Biochemist: The site on this Pseudomonas DUF3224 domain-containing protein mixes exposed aromatic rings with small hydroxyls and charges of both signs. How does a minibinder cover the greasy parts without stranding the polar ones?

The target sequence: MSKHSILIPKPGAILKQSNVFTWQFGTNPETTATIISFELRHFIPTGEKSWSISGSTGTLEEKNIFLYSFSIPYTSDAPFHKTYTLEDGLTFQHGHSSPGPSGFYGFTYVDADEATVTIDIHPSKGIAKGTLEAKFKSHGYRTQPTGTFNLLRDDL

The starting binder, 86 residues long: QKKFYLFFFAFFKPPNRTTREMVFIILKILIHDLKEKVKNGNKERAQELKRELIEILERFAEAYKDDPEISKEVRKLIKEVLEIKI

Co-folded model of the target and the binder:
């Protein structure tokens, strides 16, 4: 005697994983970015192209910006799945609001000491999803974020 | 009222790729904040922020006129901000 179940996706419901970028520190509650970026960037001086992804919270006015940003090398518009580390061309930064002199907003960023991004990317469909993890242990930082993202490309 | 917006980006020219990416992220954050003010019906603050943001973007355009990618993105953002209805 067996029981069978069939799941039929509703039109439009389960298939859209809205633009989401999150991070978490250990077992602390997850933080969800309010502003997200996923674009192909051209660095004109060298001709280099890269996929640039970021997620942030806060505003400049409130002086509470908190963000993560990473990039991976562009190779082609073919879809792929890959894990990147800092030795594989991944860059990974933490950035945040910081004190500035009168008349200025201050902003500071630091590179991760270790980082891993596993990504599934489909350039022509404009989607990217995956996971991130990093260690920041230089310049007075002591954090190890982990996170997930499921993104729509901004520059199509 | 608030002079912080007038000077942040006028004196900052990115020396490398990473700093340049941070500039783009900060510009997106500024645009998002304006759009949120409009969405929330905060018309007086939205009008003030729109004016301040145009000034910041124009100073960015001048500061980075020799960087084609930044210049193109800044001109696009100026157009986007001017088209925001408050």
């Amino acid at each position: 005697m067996s029981k069978h179940s069939i799941l039929i996706p509703k039109p439009g419901a389960i298939l859209k994983q809205s633009n989401v970028f999150t991070w978490q520190f250990g077992t602390n509650p997850e933080t969800t970015a309010t502003i997200i970026s996923f674009e192909l960037r051209h660095f004109i001086p060298t001709g280099e192209k890269s996929w640039s992804i970021s997620g942030s919270t806060g505003t400049l006015e409130e002086k509470n910006i908190f963000l993560y940003s990473f990039s991976i090398p562009y190779t082609s518009d073919a879809p792929f799945h890959k894990t990147y580390t800092l030795e594989d061309g991944l860059t990974f930064q933490h950035g945040h609001s910081s004190p500035g002199p009168s008349g200025f907003y201050g902003f500071t960023y630091v590179d991760a000491d270790e980082a891993t991004v596993t990504i599934d990317i489909h350039p022509s469909k404009g989607i990217a999803k995956g996971t991130l993890e990093a260690k920041f242990k230089s310049h007075g930082y002591r954090t190890q974020p982990t996170g997930t993202f499921n993104l729509l490309r901004d520059d199509l | 009222q608030k002079k912080f917006y007038l000077f942040f980006f006028a004196f900052f020219k990115p020396p490398n790729r990473t700093t340049r990416e941070m500039v783009f992220i900060i510009l997106k954050i500024l645009i998002h904040d304006l759009k949120e003010k409009v969405k929330n019906g905060n018309k007086e603050r939205a009008q003030e922020l729109k004016r301040e943001l145009i000034e910041i973007l124009e100073r960015f355009a001048e500061a980075y006129k020799d960087d084609p990618e930044i210049s193109k993105e800044v001109r696009k953002l100026i157009k986007e901000v001017l088209e925001i209805k408050i």

Structural biologist: It begins with its first helix lying across the target's strands and its own first strand near the aromatic rings. All structures and binding outcomes here come from prediction, not from an assay.

Biochemist: What do K3T and L6F do in the binder's first strand?

Structural biologist: K3 only grazes target G103, and L6 has no lasting contact. The variant ranks better and becomes the running best. T3 hydrogen-bonds to target T108, and the F6 backbone pairs with target Y105. Both new residues favor strands, which may help the pairing, but their contributions cannot be separated.

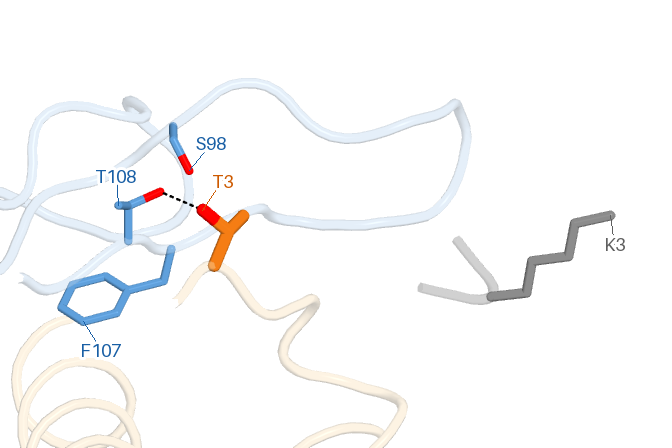
K3T beside target S98, F107 and T108, with the old binder overlaid on the new pose; close-ups show old side chains gray, new ones orange and target residues blue. These views use one predicted model apiece and draw its polar contacts as dashes; only those that persist from model to model count as bonds in the text.

Biochemist: And R17K with R20E, in the first helix?

Structural biologist: Both arginines rest on target F43; R17 also forms a salt bridge with target E48, and R20 hydrogen-bonds to the target's H42 backbone. Predicted binding is improved, and both mutations are kept. K17 lies against target F43 and E48 and hydrogen-bonds to S71. E20 stays on F43 and bridges to target R41, which binder E21 largely releases. An acid beside R41 plausibly suits better than another positive charge, though K17 may contribute.

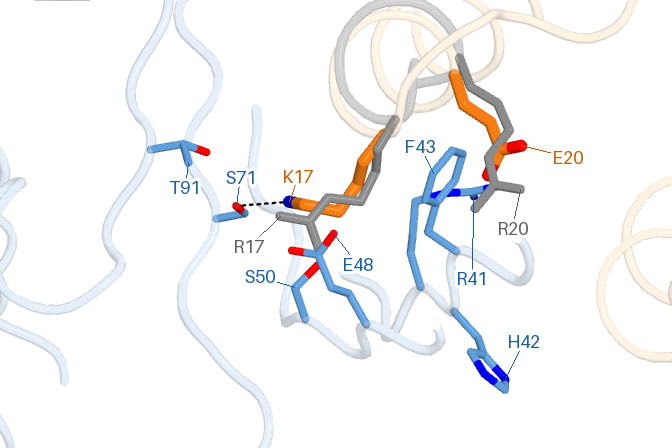
R17K and R20E near target R41, F43, E48 and S71.

Biochemist: What about T18W?

Structural biologist: T18 sits against target Q93 and Y109. The variant ranks far worse. Tryptophan keeps those neighbors and reaches target T91, while binder K17 trades its bond to target S71 for a bridge to E48. The indole may be too bulky for the helix to sit comfortably.

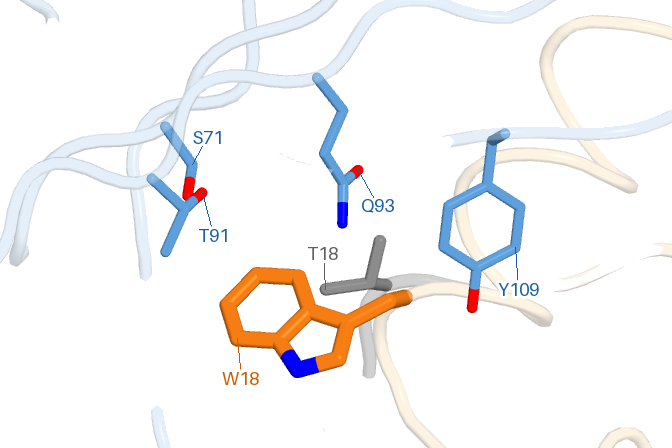
T18W with target T91, Q93 and Y109.

Biochemist: How does F6R fare?

Structural biologist: F6 makes the backbone hydrogen bond to target Y105. The predicted effect is negative. Arginine bonds to the target's P99 backbone instead, suggesting that the strand pairing is disturbed.

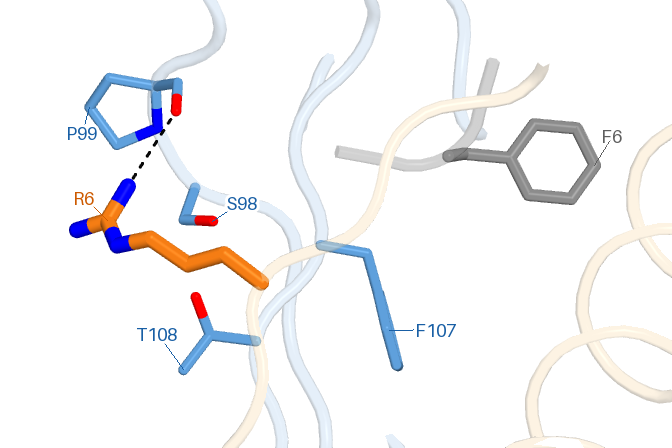
F6R near target S98, P99, F107 and T108, with the old binder overlaid on the new pose.

Biochemist: And M22I, in the first helix?

Structural biologist: M22 nestles among target L67, Q93, F107 and Y109. Predicted binding is essentially unchanged, so methionine stays. Isoleucine retains only F107 and Y109, which hints that covering the rings is enough, although new contacts elsewhere could compensate.

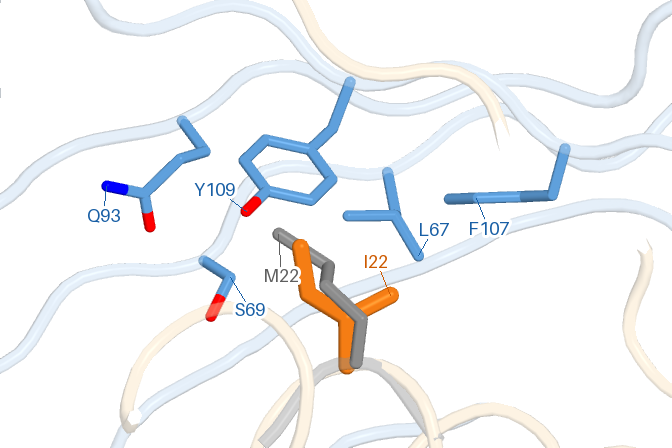
M22I among target L67, Q93, F107 and Y109.

Biochemist: What if E21 is shortened, in E21D?

Structural biologist: E21 only brushes target R41, S50, S52 and S71. This variant ranks worse. Aspartate gains a salt bridge to R41 and a hydrogen bond to S52, so the contacts don't explain the result. Its poorer helix propensity might.

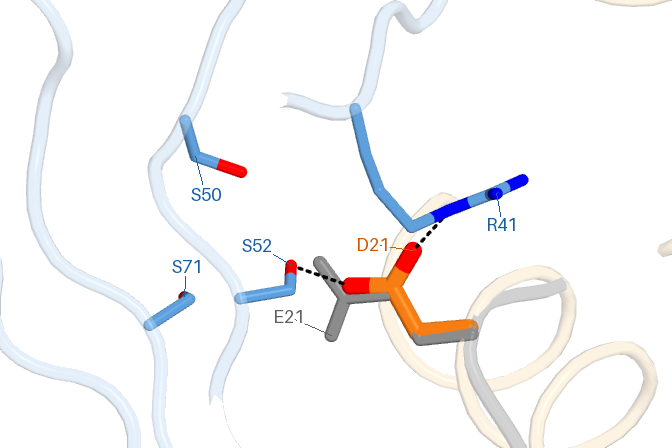
E21D with target R41, S50, S52 and S71.

Biochemist: How about two loop mutations, F8L and D67S?

Structural biologist: F8 touches target F104, and D67 touches target I44. The ranking hardly moves, and neither is kept. L8 still meets F104; S67 lets go, but binder I70 now reaches I44. Neither original side chain seems essential.

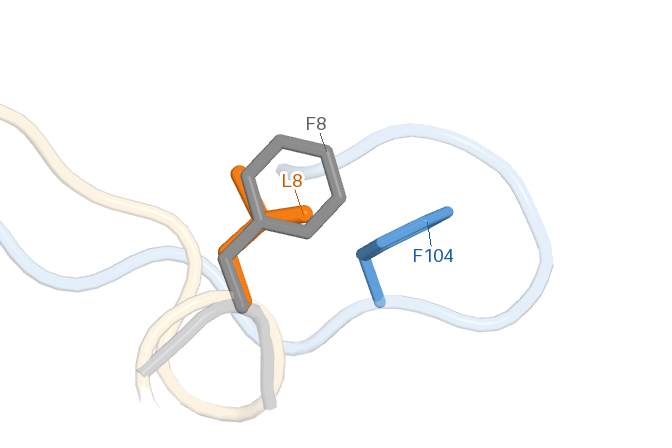
F8L beside target F104.

Biochemist: And E20V with E69A?

Structural biologist: E20 bridges to target R41 and leans on F43, while E69, in the third helix, hydrogen-bonds to target H42. The pair is predicted to destabilize the complex. V20 scarcely reaches F43, A69 lies against target H42 and I44, and binder K28 loses its bridge to target D154. Lost polar pairings are a likely cost, but neither mutation is isolated.

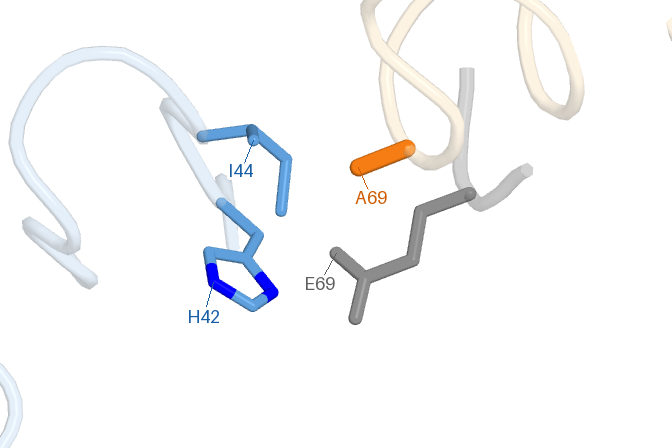
E69A beside target H42 and I44.

Biochemist: What does K28I do?

Structural biologist: K28, in the first helix, hydrogen-bonds to target S37 and forms salt bridges with E39 and D154. Predicted binding is reduced. Isoleucine makes only glancing contact with target I35 and S37, presumably leaving the acidic patch without its partner.

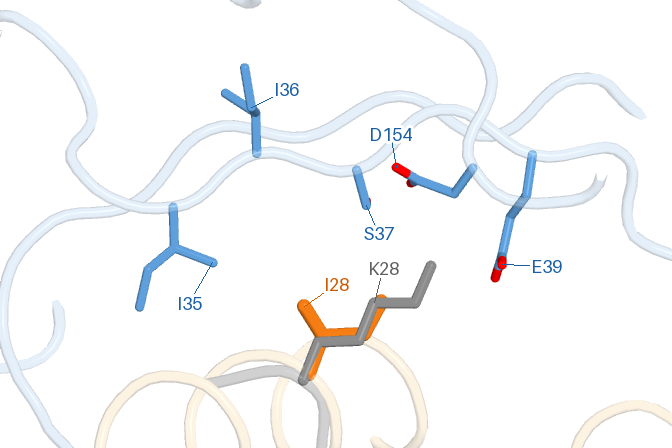
K28I near target I35, S37, E39 and D154.

Biochemist: F6Y adds just a hydroxyl. What happens?

Structural biologist: F6 is backbone-paired with target Y105. The variant ranks worse. Tyrosine hardly meets Y105 and the pairing disappears, perhaps because the strand shifts to accommodate the hydroxyl.

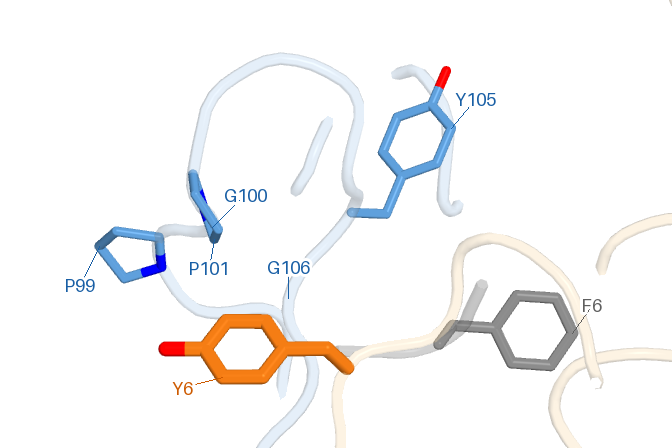
F6Y near target P99, P101, Y105 and G106, with the old binder overlaid on the new pose.

Biochemist: What about I25L with E73D?

Structural biologist: I25 rests on target S54. E73, in the third helix, bridges to target R41 while lying near the like-charged E39. The predicted effect is negative. L25 keeps S54, but D73 falls almost out of reach of R41, and binder E69 loses its bond to target H42. The shorter acid may be responsible, though leucine's different shape could matter too.

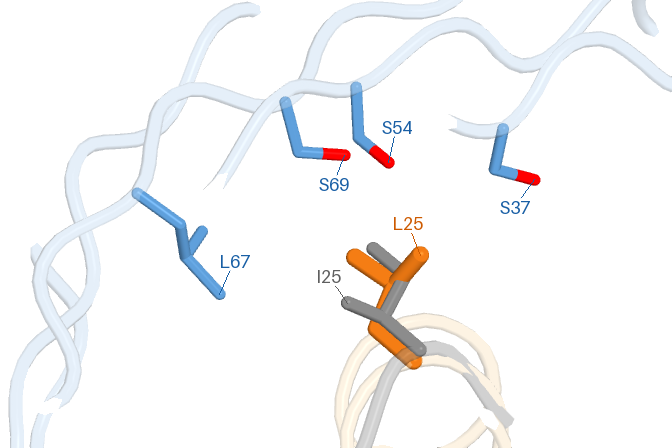
I25L with target S37, S54, L67 and S69.

Biochemist: And swapping acids for amides, E20Q and D67N?

Structural biologist: E20 contacts target R41 and F43, and D67 lies on target I44. Together the mutations reduce predicted binding. Q20 keeps F43 and hydrogen-bonds to the target backbone at H42 and I44, while N67 drifts from I44. Binder E21 takes over the R41 bridge, apparently without making up for the combined changes.

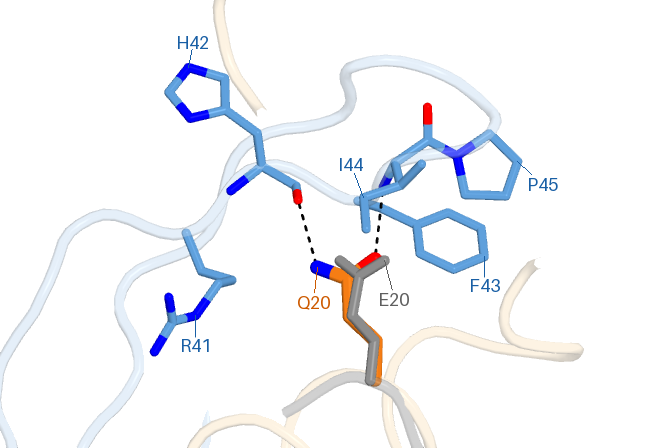
E20Q near target R41, H42, F43 and I44.

Biochemist: E20D keeps the charge. How does that go?

Structural biologist: The glutamate has its bridge to target R41 and its contact with F43. Aspartate ranks worse. It preserves both interactions, so the contacts offer no explanation; reach or helix preference may count alongside charge.

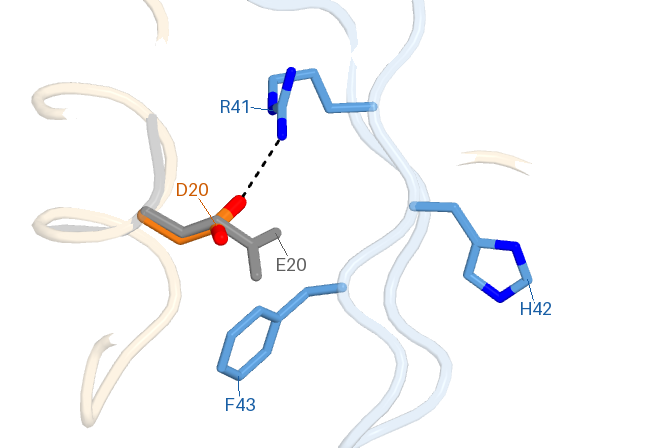
E20D with target R41, H42 and F43.

Biochemist: What about E21R with E69I?

Structural biologist: E21 is only loosely engaged near target R41 and S52, and E69 hydrogen-bonds to target H42. Predicted binding stays about level, and the running best stands. R21 lies along target R41 and S52 and hydrogen-bonds to S69 and Q93, while I69 touches target H42 and I44. These gains may be offset elsewhere, as binder M22 leaves target L67 and binder K28 loses its bond to target S37.

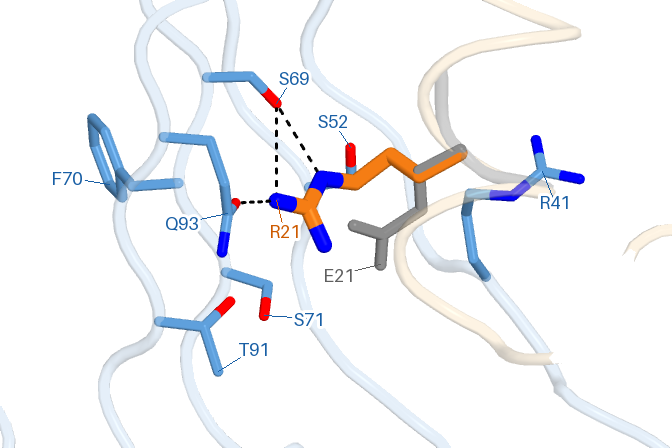
E21R among target R41, S52, S69 and Q93.

Biochemist: And F7S, just past the first strand?

Structural biologist: F7 lies on target Y105. The mutation is predicted to stabilize the complex and joins the running best. Serine hydrogen-bonds to the target's G103 backbone and touches F104. Binder F6 now packs against target Y105, and binder A10 against F104, so removing a ring probably lets this loop settle closer.

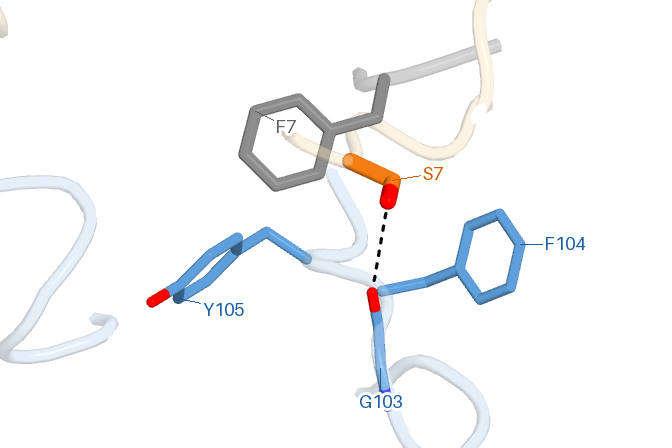
F7S with target G103, F104 and Y105.

Biochemist: How do F4M and A61I fare?

Structural biologist: F4 pairs its backbone with target F107 and packs against F107 and Y109; A61, in the second helix, has no stable target contact. The variant ranks worse. M4 keeps the pairing but loses Y109, and I61 stays off the target. Poorer coverage of the rings is a plausible cause, though I61 could disturb the binder's fold.

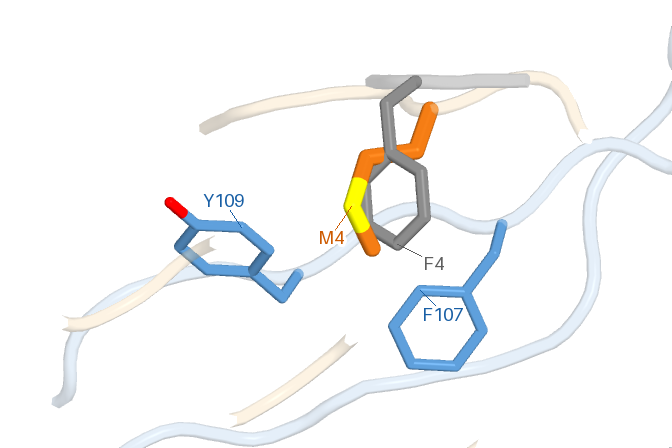
F4M beside target F107 and Y109.

Biochemist: What about F6Y together with K37L?

Structural biologist: F6 now touches target L60 as well as pairing with Y105, and K37, in the first helix, bridges to target E61. The predicted effect is strongly negative. Y6 touches Y105 but loses L60 and the backbone bond, L37 leaves the target, and binder S7 loses its bond to target G103. This echoes the earlier tyrosine result, and the missing salt bridge may add to the cost.

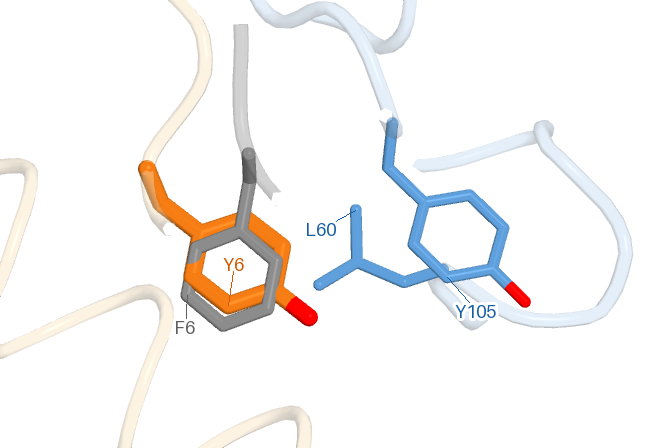
F6Y with target L60 and Y105.

Biochemist: And I26D with L30W, in the first helix?

Structural biologist: Both original residues contact target L60, and I26 also meets F107. This variant ranks far worse. Its pose is too uncertain for contacts to be assigned. Burying a carboxylate in a greasy patch is probably costly, and tryptophan may crowd it further.

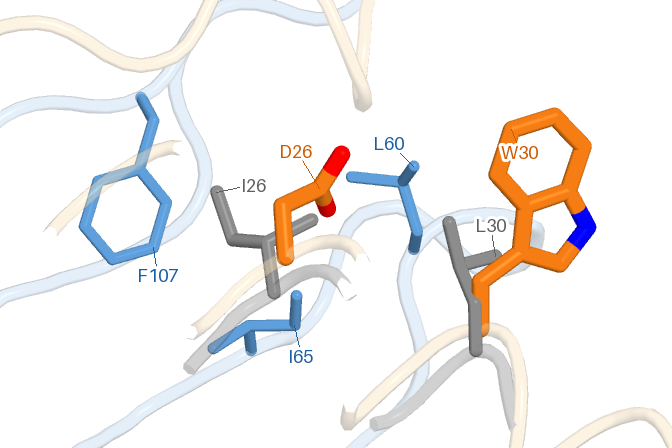
I26D and L30W near target L60, I65 and F107, with the variant overlaid on the earlier design's pose.

Biochemist: Which design is best overall?

Structural biologist: The one carrying K3T, L6F, F7S, R17K and R20E. It ranks far better than the start, and its interface is predicted with confidence.

Its sequence: QKTFYFSFFAFFKPPNKTTEEMVFIILKILIHDLKEKVKNGNKERAQELKRELIEILERFAEAYKDDPEISKEVRKLIKEVLEIKI

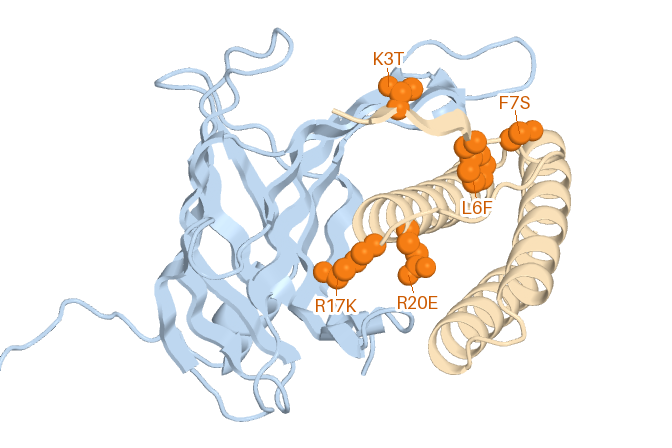
The final complex, with the target pale blue, the binder pale orange and side chains that differ from the start as orange spheres.

Biochemist: So what does this target want from a binder?

Structural biologist: The predictions favor a strand paired with target Y105, F107 and Y109, carrying phenylalanine at binder positions 4 and 6 and followed by a small serine at 7. Along the first helix, they favor a compact residue at 18 and hydrophobic side chains at 22, 26 and 30, covering target L60, F107 and Y109. Around that core they favor matched charges: binder E20 and E73 for target R41, binder K28 for target E39 and D154, and possibly binder K37 for target E61. T3 and K17 add hydrogen bonds, although neither is tested alone.

They disfavor arginine or tyrosine at binder position 6, tryptophan at 18, aspartate at 20 or 21, isoleucine at 28, and added charge together with bulk at 26 and 30. An extra hydrogen bond or salt bridge does not by itself ensure better predicted binding.